Interviewer: The target is a TrbM/KikA/MpfK family conjugal transfer protein from Paraburkholderia, possibly just one domain of it, and the binder is a nanobody.

Target: MKKVIATLVIAASGFVIDTSAHASDACETIICLAGLLQGSGGGSECDSAVAEYFDIVPTRHGHPDLSAMPKQRLAFLNQCSSDVGTWKTDINNAYGQTY

Starting nanobody: QVQLVESGGGSVQPGESLRLSCQASGRVSSPIKMAWYRQAPGKQRELVARIKSSGGTSYGDSAWGRFTISRDNTRNTVYLQMTSLNVEDTAVYYCNGLIRSDDEGPGIQPYWGRGTQVTVSS

In silico complex, binder last:
């Protein structure tokens, strides 16, 4: 266990964190939004991950496209390859058209 | 409860500039994002500009290159600097914020200001 912690510190160096940001961002977004749905919401550490989901606001002829918005948001959540049960659909049902 | 209050609207001539302000009042949690929308008579509401909590911005086609959204974190205020105004910019401009609320539903909801009129005429 102590050797695993030391290995994670080396593997989790600042450069490694930057290179995994895209896939990690979608998984972090799911964790943060699931917490928000459960009434706990993360602190400031969740602000950017939550904002990334809600910043997906496609427009059609200048107007928010409420058909495309949940589809594109779900595609973003699907970048997380981890098994997160029903959280992708639960989040997207709750927030998919919120802008 | 959070309220968004727009100001700075008015009547101007084509080619002139205006600066709109939107101040959040009440018990504000950090906003997830802020935006400006507008609605001209007989048209649907359209996106003008938005700004994320991180500071990243994006613009609707009608605003690109002429309008600038900015935020003053110390005053809970978002601005829209409008330059090179033309008659087609005549509309009611609405401030929009997506803000966490502890008192309602899933914990995030949209807030809308009542709007400020911008009229461009010669």
């Amino acid at each position: 266990m102590k050797k695993v912690i030391a290995t994670l510190v080396i593997a989790a160096s600042g450069f490694v964190i930057d290179t995994s940001a895209h896939a990690s961002d979608a998984c972090e977004t799911i964790i943060c939004l699931a917490g928000l749905l459960q009434g706990s919401g993360g602190g400031s550490e969740c602000d950017s991950a939550v904002a990334e989901y809600f910043d997906i606001v496609p427009t059609r002829h200048g107007h928010p496209d409420l058909s495309a918005m949940p589809k594109q948001r779900l595609a973003f959540l699907n970048q997380c390859s981890s098994d997160v049960g029903t959280w992708k659909t639960d989040i997207n049902n709750a927030y998919g058209q919120t802008y | 409860q959070v309220q968004l209050v727009e100001s700075g609207g008015g009547s101007v001539q084509p080619g002139e500039s205006l600066r709109l302000s939107c101040q959040a009042s009440g018990r504000v949690s950090s906003p997830i994002k802020m935006a400006w929308y507008r609605q001209a008579p007989g048209k649907q509401r359209e996106l003008v500009a938005r700004i994320k909590s991180s500071g990243g911005t994006s613009y609707g086609d009608s605003a690109w290159g002429r309008f600038t959204i900015s935020r003053d974190n110390t005053r809970n205020t978002v601005y829209l600097q409008m330059t090179s105004l033309n008659v087609e910019d005549t509309a009611v401009y609405y401030c929009n914020g997506l803000i966490r609320s502890d008192d309602e539903g899933p914990g995030i909801q949209p807030y809308w200001g009542r709007g400020t009129q911008v009229t461009v005429s010669s």

Where do they meet?

Designer: On a helical stretch of the target around Ala51, Phe54 and Asp55, the loop carrying His63, and the terminal Tyr99. The nanobody, numbered sequentially along its chain, uses both its CDR loops and its framework. Every structure and binding effect here is computed, with nothing made or measured.

Interviewer: Each candidate modifies the baseline, the best design so far. In the binder's CDR1, Ile32 rests against target Ala51. Does I32F diminish binding?

Designer: No, predicted binding improves, and I32F is kept. Phe32 touches target Asp47 as well as Ala51, so the larger ring probably covers more of the helix. Binder Trp112 also gains a hydrogen bond to the backbone of target Tyr99.

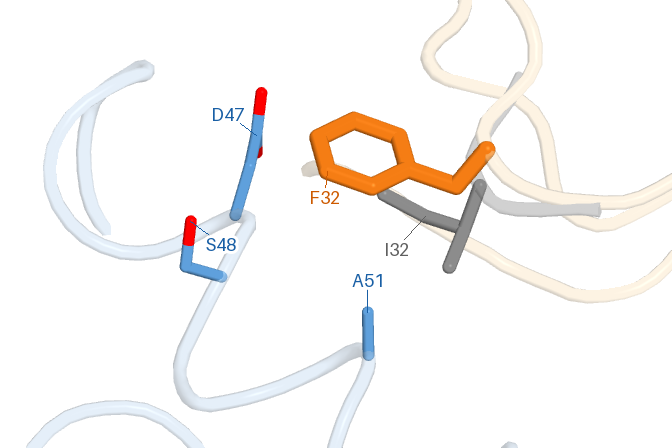
I32F beside target Asp47, Ser48 and Ala51, with the old side chain gray, the new one orange and target residues blue. Throughout, dashed lines are the polar contacts of just the one model drawn; only those that persist from model to model count as bonds in the text.

Interviewer: F32V/R100E replaces that ring and CDR3's Arg100, which contacts target Gly43 and Ser44 and forms a salt bridge with Asp47. Does it bind better?

Designer: No, it is predicted to bind worse, in a shifted pose. Val32 meets target Val50 and Ala51, while Glu100 only grazes Leu36 and Gly41. An acid near Asp47 is a plausible cause, though the replacements aren't separated.

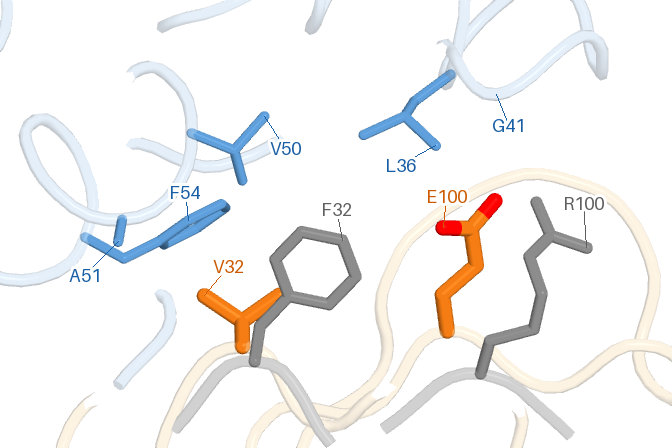
F32V/R100E near target Leu36, Gly41, Val50, Ala51 and Phe54.

Interviewer: CDR3's Leu98 lies against target Ala51 and Phe54. Does L98R leave binding unchanged?

Designer: No, predicted binding falls sharply, and no reliable complex emerges. A long, charged side chain presumably suits this nonpolar patch poorly.

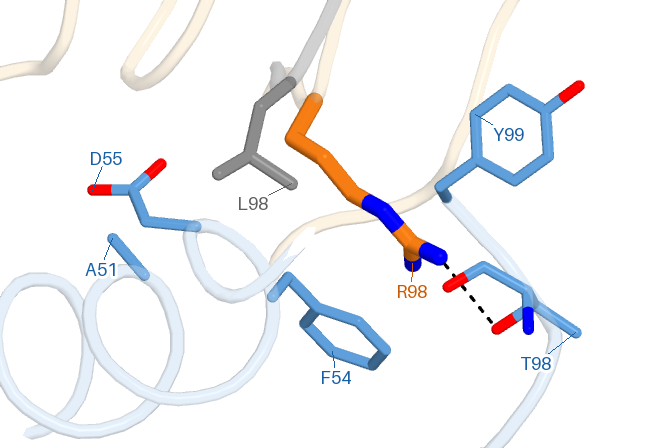
L98R near target Ala51, Phe54, Asp55 and Tyr99.

Interviewer: Gly105, also in CDR3, has no lasting target contact. Does G105S outperform the baseline?

Designer: It does in the prediction, and it is carried forward. Ser105 has no lasting contact either, so the contacts don't explain the gain.

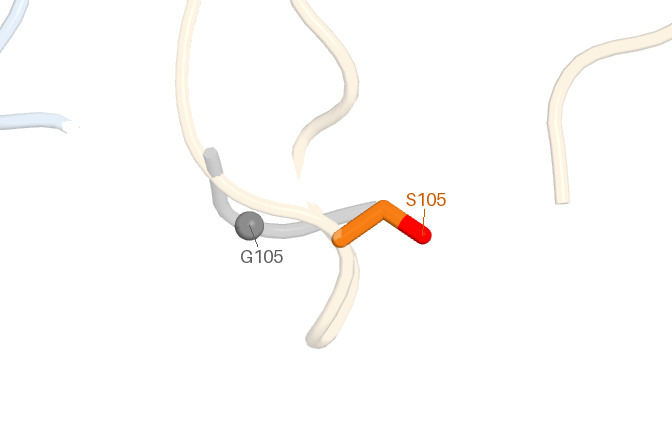
G105S, with no target residue near enough to draw.

Interviewer: N96P/L98H changes CDR3's Asn96, which brushes target Tyr99, and the leucine on Ala51 and Phe54. Is binding diminished?

Designer: Yes, greatly in the prediction, with no dependable pose. Proline could distort the base of the loop, and histidine is more polar than leucine. Either might be responsible.

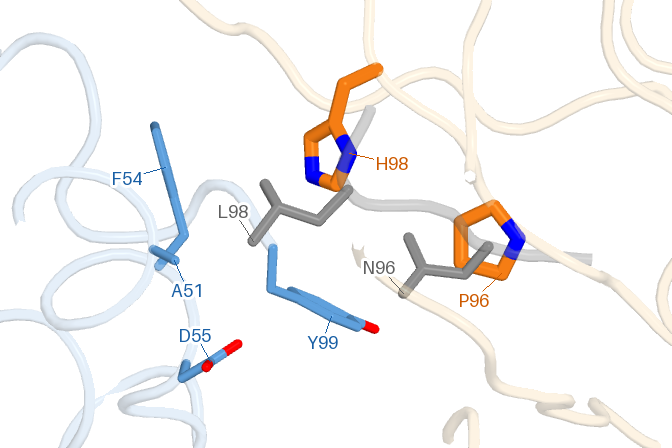
N96P/L98H laid onto the earlier pose, near target Ala51, Phe54 and Tyr99.

Interviewer: CDR3's Gly107 grazes target Leu36. Does G107P help binding?

Designer: No, computed binding is worse. Pro107 skims target Ser40 and Gly41. Although some contacts appear elsewhere, binder Ile108 loses target Asp47 and binder Pro110 loses Phe54. The loop may need glycine's flexibility to seat those neighbors.

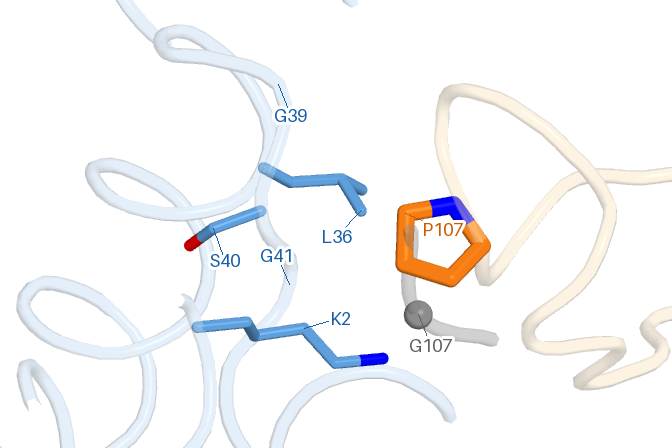
G107P near target Leu36, Gly39, Ser40 and Gly41.

Interviewer: In K33R/P106S, CDR1's Lys33 starts out in a salt bridge with target Asp55, and CDR3's Pro106 sits against Ser40. Does binding stay the same?

Designer: No, predicted binding rises, and both join the baseline. Arg33 keeps the salt bridge and hydrogen-bonds to the backbone of target Phe54, while Ser106 lightly touches Gly41 and Gly42. Arginine's branched tip can serve two partners, which may help, but neither replacement is seen alone.

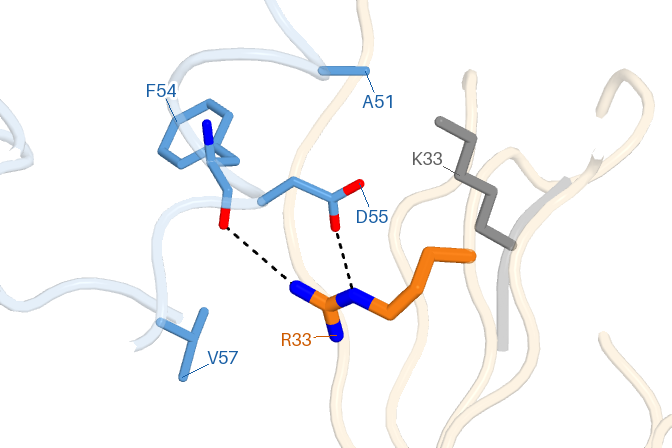
K33R near target Ala51, Phe54, Asp55 and Val57.

Interviewer: Now N96Q/L98H/S105Y. Binder Asn96 brushes target Tyr99, Leu98 touches Ala51, Phe54 and Asp55, and Ser105 now hydrogen-bonds to the backbone of Gly39. Does this beat the baseline?

Designer: No, it is predicted to fall far short, without a credible pose. Losing Leu98 again is the common thread, though the other replacements may contribute.

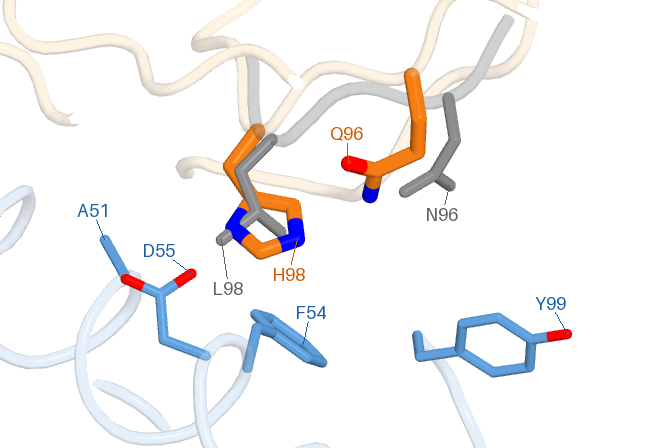
N96Q and L98H near target Ala51, Phe54, Asp55 and Tyr99.

Interviewer: F32R/I108L replaces the ring on target Asp47 and Ala51, and the CDR3 isoleucine on Asp47, Val50 and Ala51. Does binding weaken?

Designer: No, it is predicted to strengthen, and both are kept. Arg32 lies against target Asp47 and hydrogen-bonds to Ser48, while Leu108 keeps isoleucine's partners. Positive charge beside Asp47 may help, as may leucine's different shape.

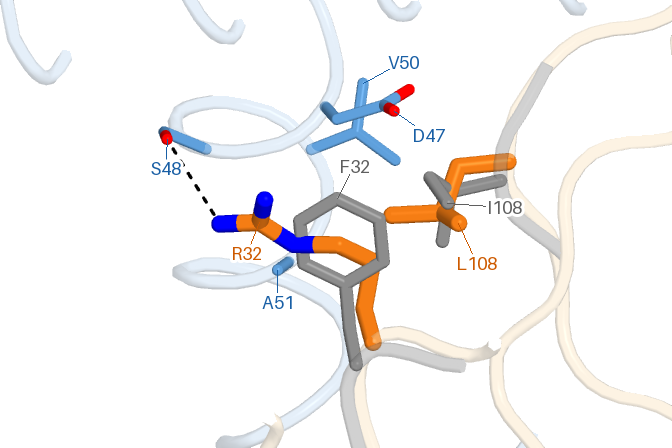
F32R/I108L near target Asp47, Ser48, Val50 and Ala51.

Interviewer: Binder Arg100 lies along target Gly43, Ser44 and Asp47, pairing with that acid. Does R100P improve binding?

Designer: No, predicted binding is much worse, and the pose becomes uncertain. Proline offers neither the charge nor the reach, which probably costs the hold on Asp47.

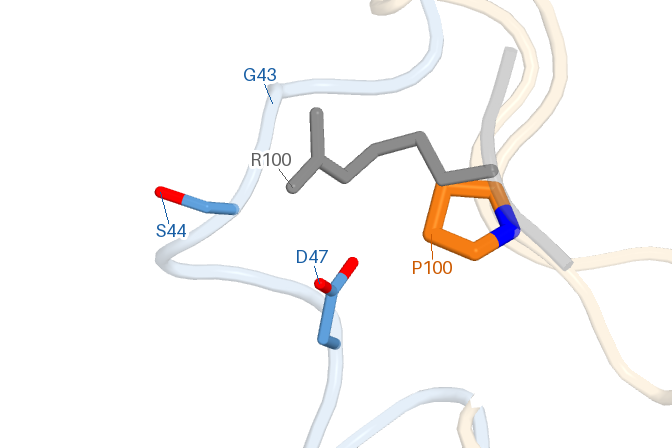
R100P laid onto the earlier pose, near target Gly43, Ser44 and Asp47.

Interviewer: D102H/S105G alters CDR3's Asp102, which has no stable contact, and Ser105, which skims target Gly39, Ser40 and Gly41. Is binding unchanged?

Designer: Yes, about the same in the prediction, so the baseline stays. His102 finds no partner and Gly105 skims the same residues, although binder Arg100 loses some packing against target Asp47. Both positions seem peripheral here.

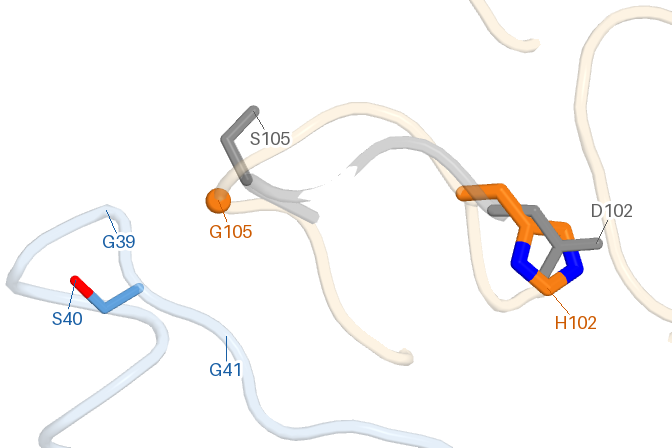
D102H/S105G near target Gly39, Ser40 and Gly41.

Interviewer: P31L/S53R/S105G combines that same serine replacement with changes to CDR1's Pro31 and CDR2's Ser53, neither in steady contact with the target. Does it outperform the baseline?

Designer: Yes, predicted binding improves, and all three carry forward. Leu31 and Arg53 make no steady contact either, and Gly105 just brushes target Leu36 and Gly39. However, binder Ser30 gains a hydrogen bond to target Asp47. Removing the neighboring proline might let CDR1 settle differently, but no replacement can be credited individually.

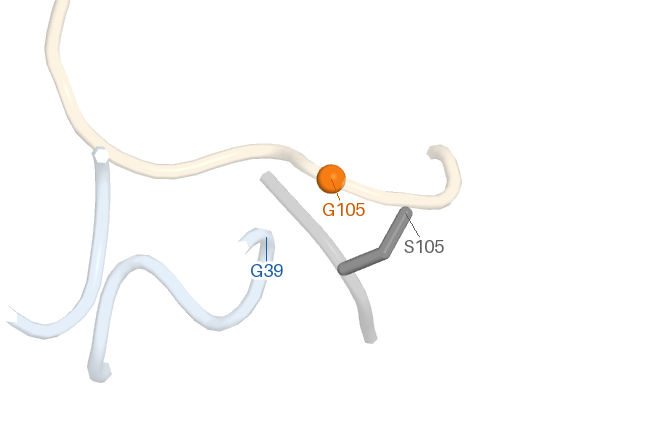
S105G near target Gly39.

Interviewer: S30Y/R50S/R100P changes that serine bonded to target Asp47, CDR2's Arg50, which grazes Asp55 and Val57, and the arginine paired with Asp47. Is binding diminished?

Designer: Yes, predicted binding drops. Tyr30 keeps the hydrogen bond, Ser50 loses touch, and Pro100 only grazes target Asp47. Binder Arg32 moves from Asp47 to Ala51. The lost salt bridge is a likely cause, though the contacts don't explain why the drop is milder than with R100P alone.

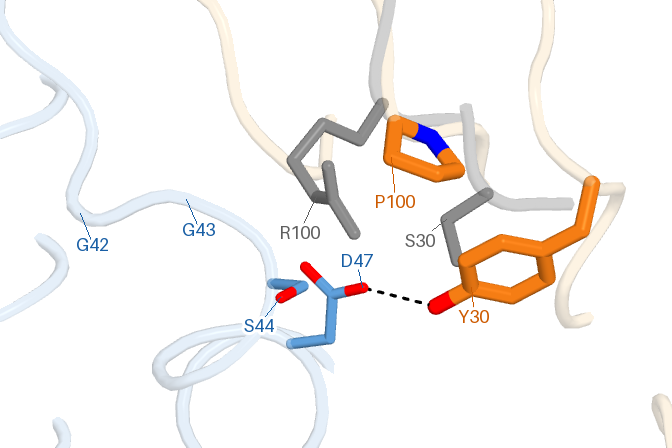
S30Y and R100P near target Gly42, Gly43, Ser44 and Asp47.

Interviewer: Binder Arg32 rests on target Asp47. Does R32L make it bind better?

Designer: No, the model predicts weaker binding. Leu32 still touches Asp47, but binder Ser30 loses its hydrogen bond there. Leucine presumably provides the contact without a charge to complement the acid.

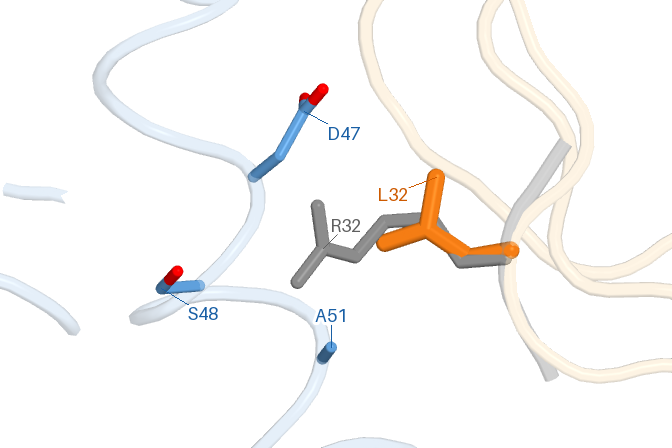
R32L near target Asp47, Ser48 and Ala51.

Interviewer: L98D puts an acid in place of the leucine on target Ala51 and Phe54. Does binding hold steady?

Designer: No, predicted binding drops steeply, with no trustworthy pose. Since both charges fare badly here, the likely requirement is nonpolar packing.

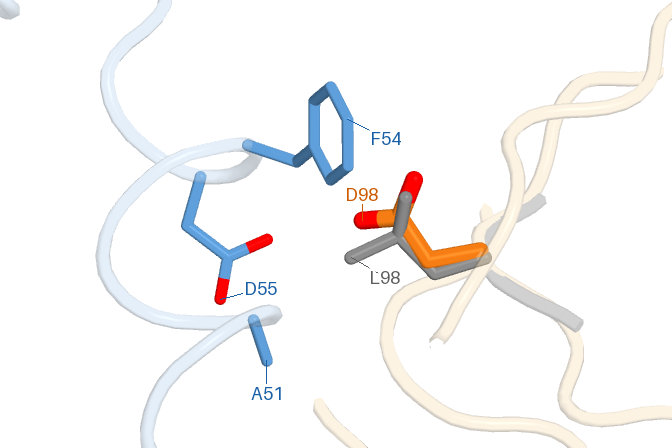
L98D laid onto the earlier pose, near target Ala51, Phe54 and Asp55.

Interviewer: Consider R32A/R33S/L108Y. Binder Arg32 touches target Asp47, Arg33 bonds to Phe54 and Asp55, and Leu108 covers Asp47, Val50 and Ala51. Does this surpass the baseline?

Designer: No, it is predicted to do far worse. Ala32 touches target Ala51, Ser33 hydrogen-bonds to Asp55, and Tyr108 contacts Val50 and hydrogen-bonds to Asp47. Meanwhile, binder Asn96, Leu98 and Pro110 each lose a contact. The new bonds apparently cannot offset the lost charges and disturbed packing.

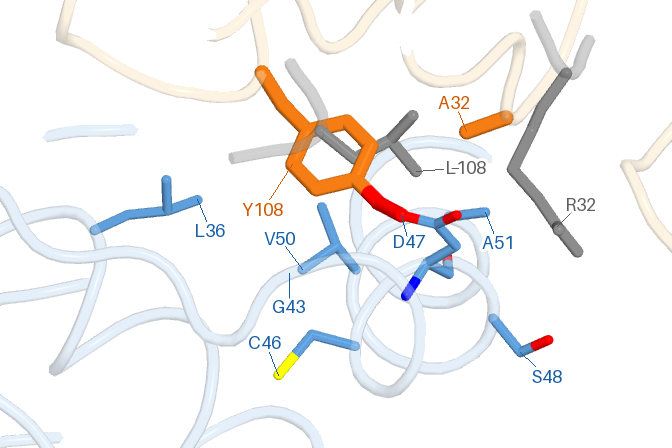
R32A and L108Y near target Asp47, Ser48, Val50 and Ala51.

Interviewer: R32K puts lysine in place of the arginine on target Asp47. Is binding diminished?

Designer: No, predicted binding is on par, and the baseline keeps arginine. Lys32 lies against Asp47 and forms a salt bridge with it. Binder Ser30 loses its hydrogen bond, as it does with leucine, so positive charge is probably what sets lysine apart from leucine.

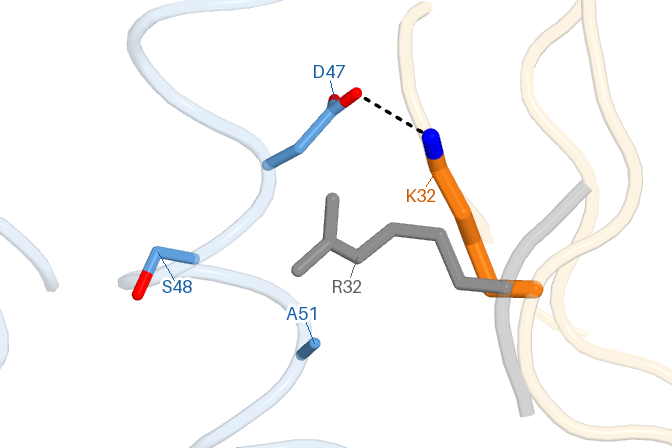
R32K near target Asp47, Ser48 and Ala51.

Interviewer: CDR3's Pro110 nestles against target Phe54, Thr98 and Tyr99. Does P110A improve binding?

Designer: No, computed binding is far weaker, and no convincing pose remains. The proline ring probably both fills the space by those aromatics and holds the loop in shape.

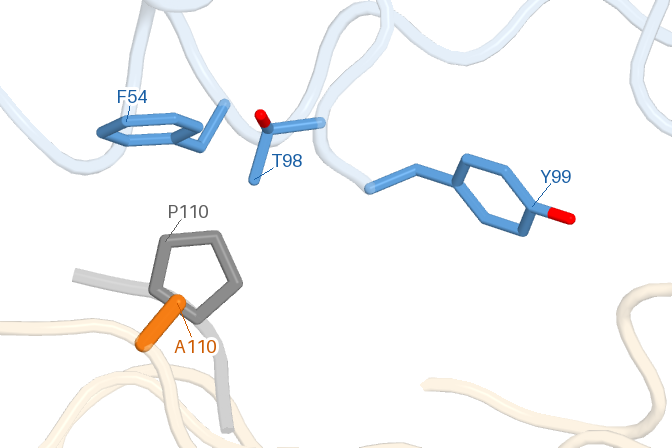
P110A near target Phe54, Thr98 and Tyr99.

Interviewer: N96S/R100W replaces the asparagine now hydrogen-bonded to the backbone of target Tyr99, and the arginine paired with Asp47. Does it leave binding unchanged?

Designer: No, predicted binding falls a long way, and the nanobody sits differently. Ser96 grazes target Asp55, and Trp100 lies on Gly41 and Gly42. Losing both polar anchors plausibly explains the move, though their shares are unknown.

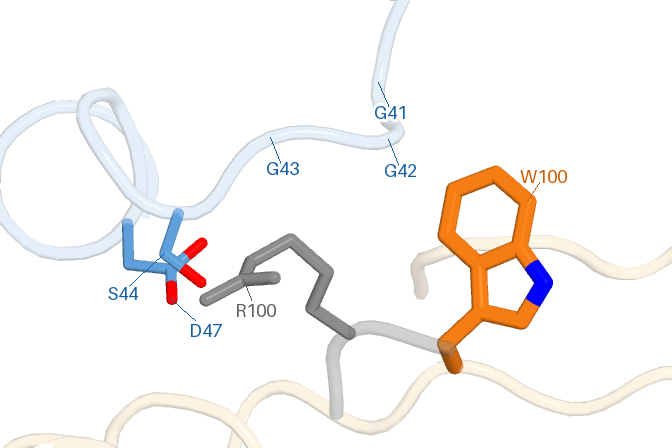
R100W near target Gly41, Gly42, Gly43, Ser44 and Asp47.

Interviewer: Which design is best overall?

Designer: The baseline reached with P31L/S53R/S105G. Relative to the start it carries P31L/I32R/K33R/S53R/P106S/I108L, with position 105 back to glycine. It is predicted to bind far better than the start, with a confidently modelled interface.

Final nanobody: QVQLVESGGGSVQPGESLRLSCQASGRVSSLRRMAWYRQAPGKQRELVARIKRSGGTSYGDSAWGRFTISRDNTRNTVYLQMTSLNVEDTAVYYCNGLIRSDDEGSGLQPYWGRGTQVTVSS

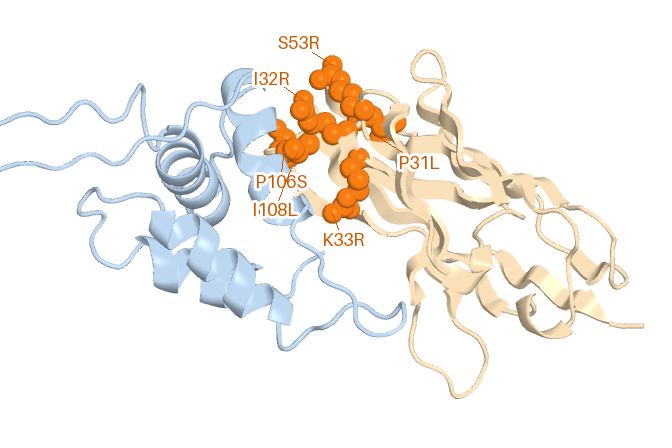
The final complex, with the target pale blue, the binder pale orange and side chains that differ from the start as orange spheres.

Interviewer: What does this target want from a binder?

Designer: The predictions favor a nonpolar center bordered by positive charge. Binder Leu98 covers target Ala51 and Phe54, Pro110 fits against Phe54, Thr98 and Tyr99, and Leu108 lies over Val50 and Ala51. Target Asp47 is best met by Arg100 and by arginine or lysine at binder position 32, with a hydrogen bond from Ser30 alongside. Binder Arg33 pairs with target Asp55, though its contribution is never isolated.

At the edges, binder Asn96 and Trp112 hydrogen-bond to the backbone of target Tyr99, and framework residues Tyr37, Gln44, Arg45 and Leu47 hold the target's loop from Gly62 to Pro64. Those framework positions are never varied, so their preferences are unknown.

The predictions argue against charge at binder position 98, and probably histidine too. They also disfavor trimming Pro110 to alanine, stiffening Gly107 with proline, and giving up the positive charges that face target Asp47.